Q: The target is a VRR-NUC domain-containing protein from Fengtaivirus: MKEYTDPNPLERDFQAWLIKYAKRRGWLAQKLVSQSANGWPDVLLLRAGRVILIEAKTPLGELSGNQRIRHREILAHGGEVYCFNHDDRVAVMRLLH

The starting binder is an antibody Fv: VH: DVQLKQSGPGLVQPSQSLSITCTVSGFSDTKFGVHWVRQSPGKGLEWLGVIYYKGSKHYNAAFISRLTISKDNSKSQVFFKMNSLQANDTGIYYCGRSSSSFSIKYWGQGTSVTVSS VL: DIQMTQTTSSLSASLGDRVTISCRASQDVGIYLNWYQQKPDGTVKLLIYYIKLLLSGVPSRFSGSGSGTDYSLTISNLEQEDIATYFCQQSLEDIRTFGGGTKLEIK

The two are predicted to dock like this:
């Protein structure tokens, strides 16, 4: 059994990394916390009129019903929405370049 | 490094059952679902089903009557069992770990299955 | 079920070429479109997800595009290691479906 010696980005740490990386690349990055906005993505990114919403935690690789509804609504209004975790850092870097 | 290793017999007689074990190893701080996909000469890649860590399952409707996917989380193993195999079930059977983007990021090596007449 | 169609089952090209592989969905799949590479030995890898995002380790000569029902995978500057079969796949629905595959060969 391979011993865990170095952290790959842990799921809880991925959101912090995402916000820090996005800010370094010139994005306004805001963690979204709302008791009434069931299913909204965790992070809002804005740069030069481009808005990206990121679900930074999708444990078990499955969206809840409310999350699916919200993601489809965002896409229907021309928004960008993605579900990413710590395994997606390279893709995030390419997206946010 | 996530690895999926498959074990199980490759030759099956008609109307018998196929059983494959998929063992997942490597670094994981999130627990994702395991998918099963087969490749046959006539149909290309065909998704069969998924089991998630907490036990929820989804099956391709064409296989639901003869397919059972189960797991043992303590051993990081997922079990695939398909009953009543016929010649057109011949193909390569893969397990694969899902990603946060609902794709299949890591694939097993495949199990070549021949249903002899 | 959402049908995924790759009308070109086999494609021949020369080293250095730009190759485009097409995929059509029977309905709009949004951003939930993935591309896989299967090498001749049977090894399968995810190349692209969310239409155009490359996985770590995938060369930048690969790119994805499309929207609605029409999607494509482009390989610029074709190399020997790119000889494989390429599959599109939708993950909008719980029941995933794959295209029939496009086998890429060198002339």

Where does it sit?

A: It covers the target strand from E80 to F84, nearby loops, and helices bearing R68, R72, A91 and L95. Binder residues are marked HC or LC for heavy or light chain, unmarked residues are the target's, and numbering is sequential along each chain. All structures and outcomes here are computed, not measured.

Q: What does LC I31Q/L92E do?

A: LC I31 in CDR-L1 rests on Y82, and LC L92 in CDR-L3 grazes R72. Predicted binding is improved, making this mutant the incumbent. The glutamine contacts L75 and E80 and hydrogen-bonds to Y82 and the V81 backbone. The glutamate forms a salt bridge with R72, and its backbone bonds to R68. Either set of polar contacts could explain the gain, which comes despite a lost salt bridge between HC R97 and D87.

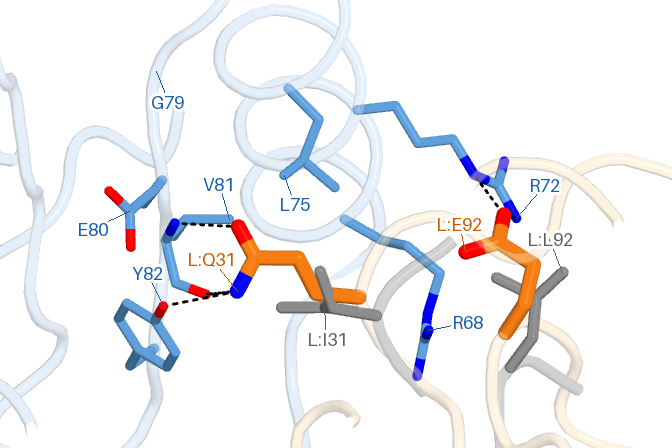
LC I31Q/L92E near R68, R72, V81 and Y82, with old side chains gray, new ones orange and target residues blue. Each close-up shows one of several predicted models, with close polar atoms joined by dashes; some don't hold up in repeat predictions, and the text doesn't count them.

Q: And LC Y50N?

A: LC Y50 in CDR-L2 lies against Y82 and F84 and hydrogen-bonds to the C83 backbone. The mutant ranks far worse. Asparagine keeps only the Y82 contact, probably being too short to span this aromatic patch and reach the backbone.

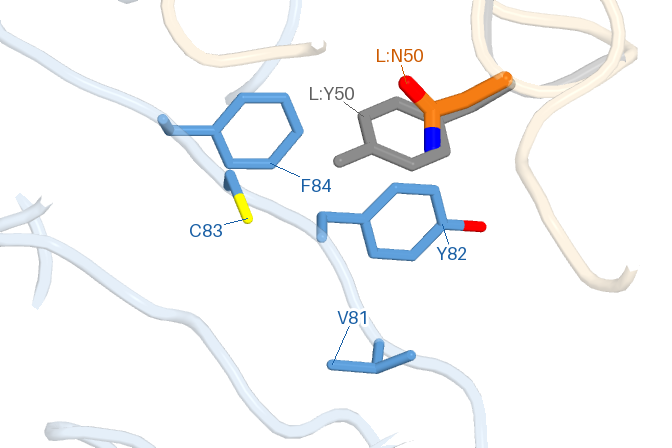
LC Y50N beside Y82, C83 and F84.

Q: What about LC Y50F?

A: This removes just the hydroxyl that bonds to C83. Predicted binding is reduced. The ring contacts Y82 and C83, but the hydrogen bond and F84 contact are gone. Since asparagine costs more, both ring and hydroxyl appear to contribute.

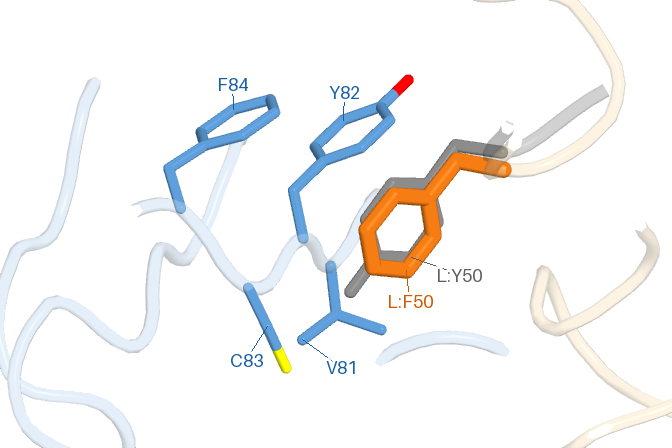
LC Y50F beside Y82, C83 and F84.

Q: How does HC K31D with LC Q31K/E92Y fare?

A: HC K31 in CDR-H1 skims P59 and L60, while the LC pair makes the bonds to V81, Y82 and R72. This mutant is less likely to bind, by the model. The pose shifts, the lysine lacks glutamine's hydrogen bonds, and the tyrosine meets R72 without a salt bridge. The aspartate only brushes L60. The lost polar pairings are plausible causes, though no substitution is isolated.

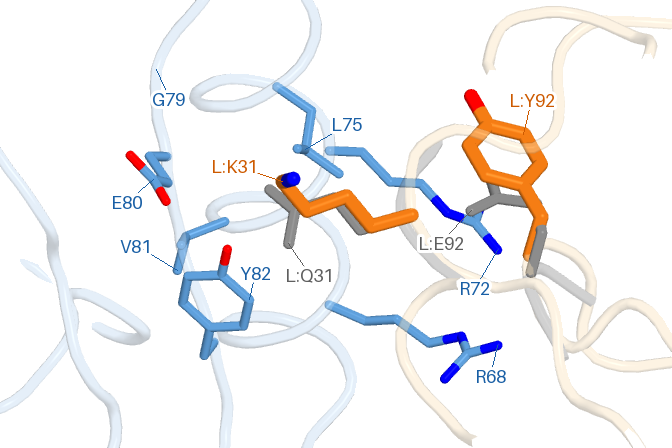
LC Q31K/E92Y near R68, R72, L75 and Y82.

Q: What happens with HC F32M and LC L53V?

A: HC F32 in CDR-H1 covers P59, L60 and G61, and LC L53 in CDR-L2 nestles among Y82, F84, A91 and L95. The pair is predicted to destabilize the complex greatly. Methionine makes only glancing contacts, and valine reaches just A91. Both sites lose packing, so either could be responsible.

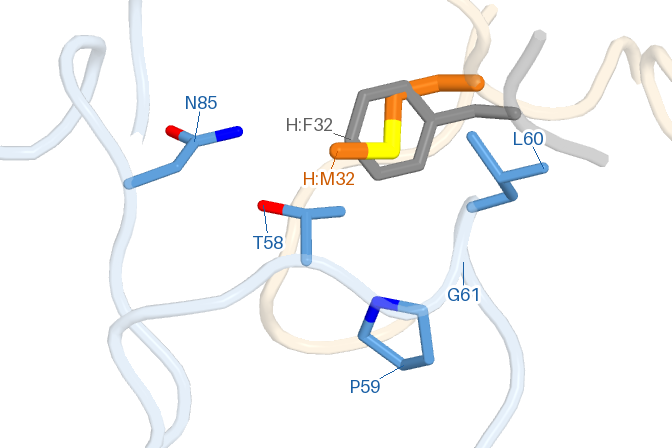
HC F32M near P59, L60, G61 and N85.

Q: And HC F32Y/S100P with LC E93D?

A: HC F32 covers that same loop. HC S100 in CDR-H3 hydrogen-bonds to D88 and the C83 backbone, and LC E93 has no lasting contact. The mutant ranks better and becomes the incumbent. Tyrosine touches G61 and adds a hydrogen bond to N85, while proline gives up serine's bonds and fits against C83, F84 and N85. The aspartate stays unengaged. The new bond or a stiffer CDR-H3 may help, but their shares are unknown.

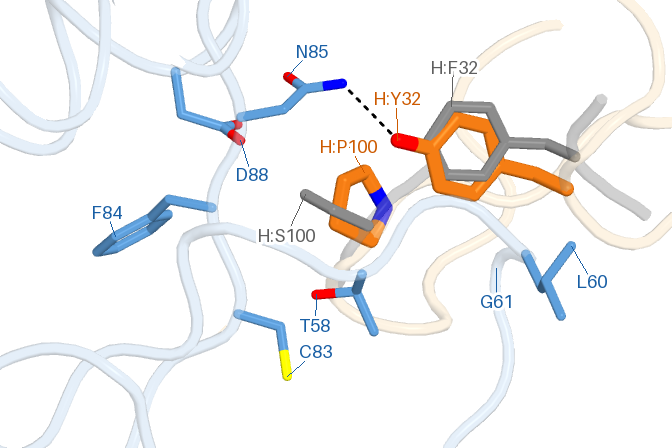
HC F32Y/S100P near G61, C83, F84 and N85.

Q: What does HC Y32S/K105S do?

A: HC Y32 has its G61 and N85 contacts, and HC K105 in CDR-H3 just reaches D87. Predicted binding is reduced. HC S32 touches L60 instead, and HC S105 makes no steady contact. Losing the ring and its bond to N85 is a likely cause, although the lysine may count too.

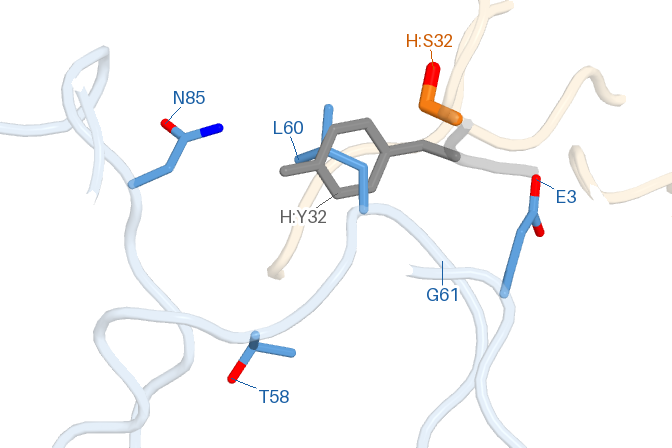
HC Y32S near L60, G61 and N85.

Q: How about LC K52F?

A: LC K52 in CDR-L2 sits close to R50, another positive charge. Predicted binding is essentially unchanged, so the incumbent stays. Phenylalanine removes that pairing and leans on L95, which suggests that neither interaction weighs much here.

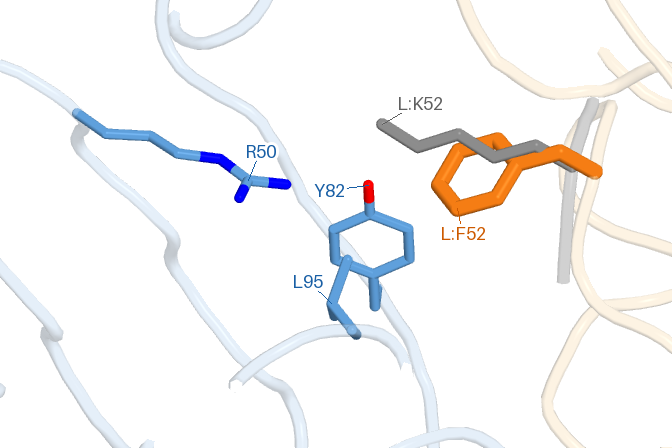
LC K52F near R50, Y82 and L95.

Q: What comes of HC P100E/F102Y with LC L55F?

A: HC P100 lies along C83 to N85, its CDR-H3 neighbour HC F102 contacts E62, L63 and C83, and LC L55 has no regular partner. The mutant ranks about the same and is not kept. In a shifted pose, the glutamate touches C83, the tyrosine L63 and C83, and the phenylalanine D87. HC K105 gains salt bridges with D87 and D88, while HC Y32 loses G61 and N85. Gains and losses may cancel.

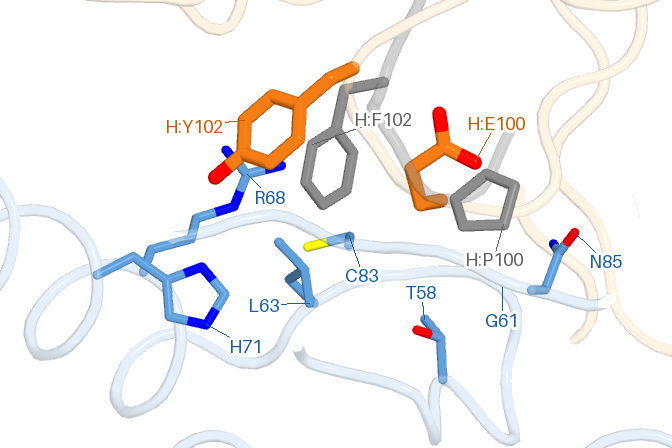
HC P100E/F102Y near L63, C83 and N85.

Q: And HC F27V with LC Y50F?

A: HC F27 in CDR-H1 makes no steady target contact, whereas LC Y50 still holds Y82, F84 and the C83 backbone. By the model, this mutant is less likely to bind. The valine finds no partner, and the C83 hydrogen bond disappears again. That matches LC Y50F alone, so the missing hydroxyl may be explanation enough.

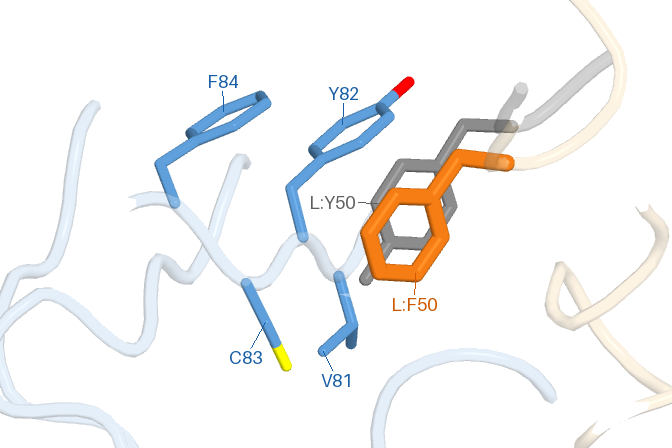
LC Y50F beside the strand from V81 to F84.

Q: What about HC K31D with LC Q31I/E92D?

A: HC K31 skims P59 to G61. LC Q31 contacts L75, E80 and Y82 and bonds to the V81 backbone, and LC E92 pairs with R72. Predicted binding is sharply reduced. HC D31 rests on P59 and L60, and LC D92 keeps the salt bridge, but isoleucine cannot make the side-chain hydrogen bond to V81. That points toward the glutamine's importance, without clearing either aspartate.

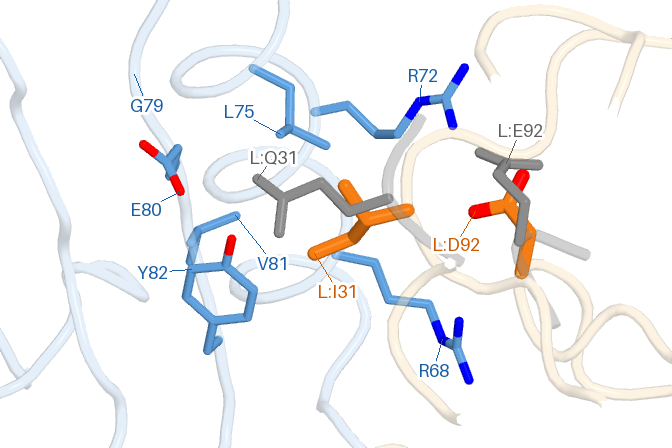
LC Q31I/E92D near R68, R72, V81 and Y82.

Q: How does LC L53K fare?

A: LC L53 occupies the hydrophobic patch of Y82, F84, A91 and L95. The mutant ranks far worse. The model cannot settle on a reliable pose, so there are no new contacts to describe. Burying a charge among those nonpolar side chains is probably costly.

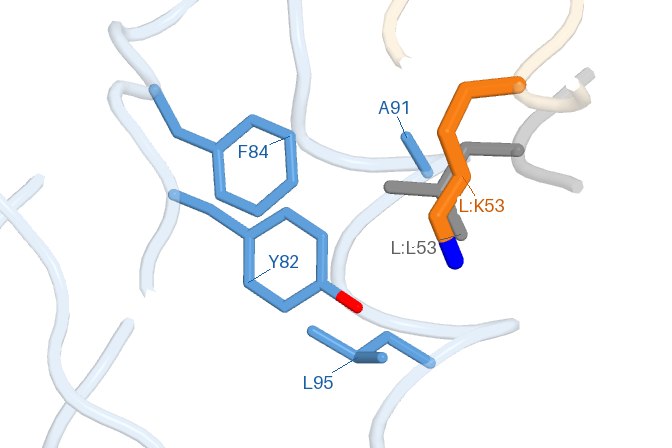
LC L53K with Y82, F84, A91 and L95.

Q: And next door, LC L54Q?

A: LC L54 lightly brushes A91 and R94. Predicted binding is about unchanged, and the incumbent stands. Glutamine lies against R94 and hydrogen-bonds to it, but such a bond at the rim may do little more than replace one to water.

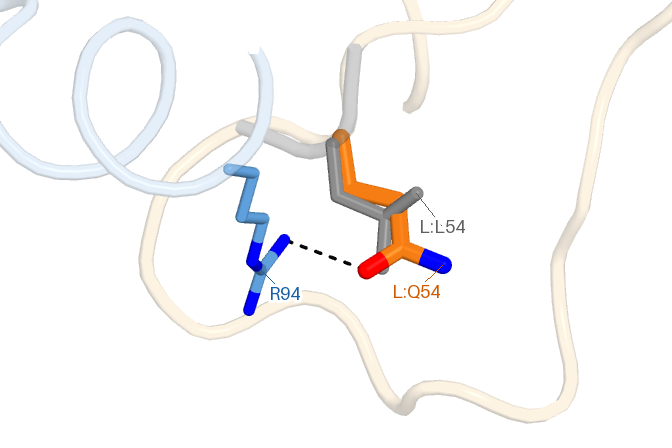
LC L54Q beside R94.

Q: What happens with HC P100K/K105L and LC S56K?

A: HC P100 contacts C83, F84 and N85, while HC K105 grazes D87 and LC S56 grazes V90. The combination is predicted to destabilize the complex severely. HC K100 still touches C83 and N85 and bonds to the F84 backbone, and the other two lose their light contacts. These contacts do not explain so large a drop.

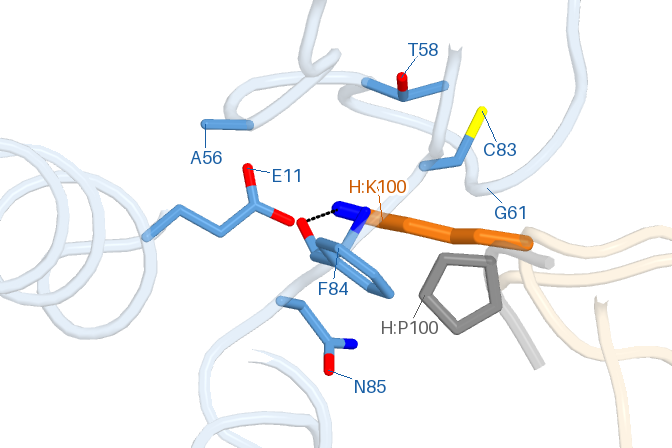
HC P100K near C83, F84 and N85.

Q: What does HC F102R do?

A: HC F102 sits against E62, L63 and C83. The mutant is more likely to bind, by the model, and becomes the incumbent. Arginine lies against R68 despite their like charges, so its own contacts offer no clear reason. Elsewhere HC K105 gains a salt bridge with D87, which may contribute.

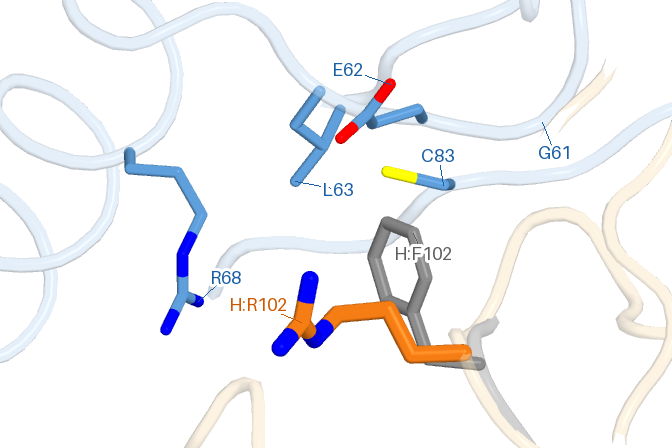
HC F102R near E62, L63, R68 and C83.

Q: Which design is best overall?

A: The one carrying HC F32Y/S100P/F102R and LC I31Q/L92E/E93D: VH: DVQLKQSGPGLVQPSQSLSITCTVSGFSDTKYGVHWVRQSPGKGLEWLGVIYYKGSKHYNAAFISRLTISKDNSKSQVFFKMNSLQANDTGIYYCGRSSPSRSIKYWGQGTSVTVSS VL: DIQMTQTTSSLSASLGDRVTISCRASQDVGQYLNWYQQKPDGTVKLLIYYIKLLLSGVPSRFSGSGSGTDYSLTISNLEQEDIATYFCQQSEDDIRTFGGGTKLEIK

It ranks far better than the start, and its interface is predicted with confidence.

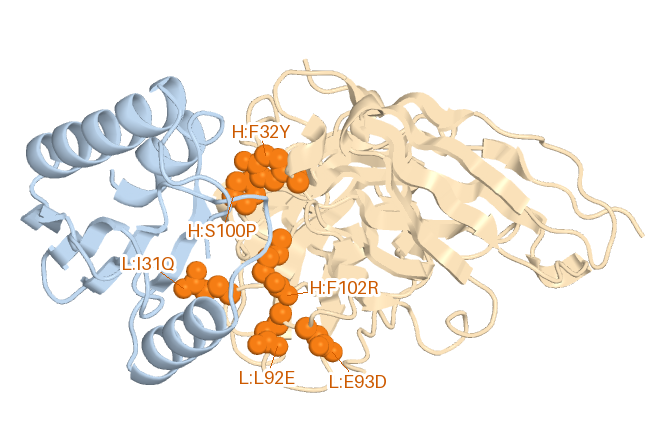
The whole final complex, with the target pale blue, the binder pale orange and side chains that differ from the start as orange spheres.

Q: So what does this target want from a binder?

A: The predictions favor nonpolar cover over Y82 and F84, together with hydrogen bonds to that strand's backbone. The clearest evidence is for tyrosine at LC 50, supplying a ring and a bond to C83, and leucine at LC 53, filling the patch toward A91 and L95. Arginine at HC 102 also helps by itself, for uncertain reasons.

From combined substitutions, the predictions favor glutamine at LC 31 bonding to V81, glutamate at LC 92 facing R72, tyrosine at HC 32 reaching N85, and proline at HC 100 against C83. They argue against shrinking LC Y50, removing its hydroxyl or putting lysine at LC 53, and less directly against replacing LC Q31 or losing the ring at HC 32. Added contacts at LC 52 and LC 54 bring no predicted benefit.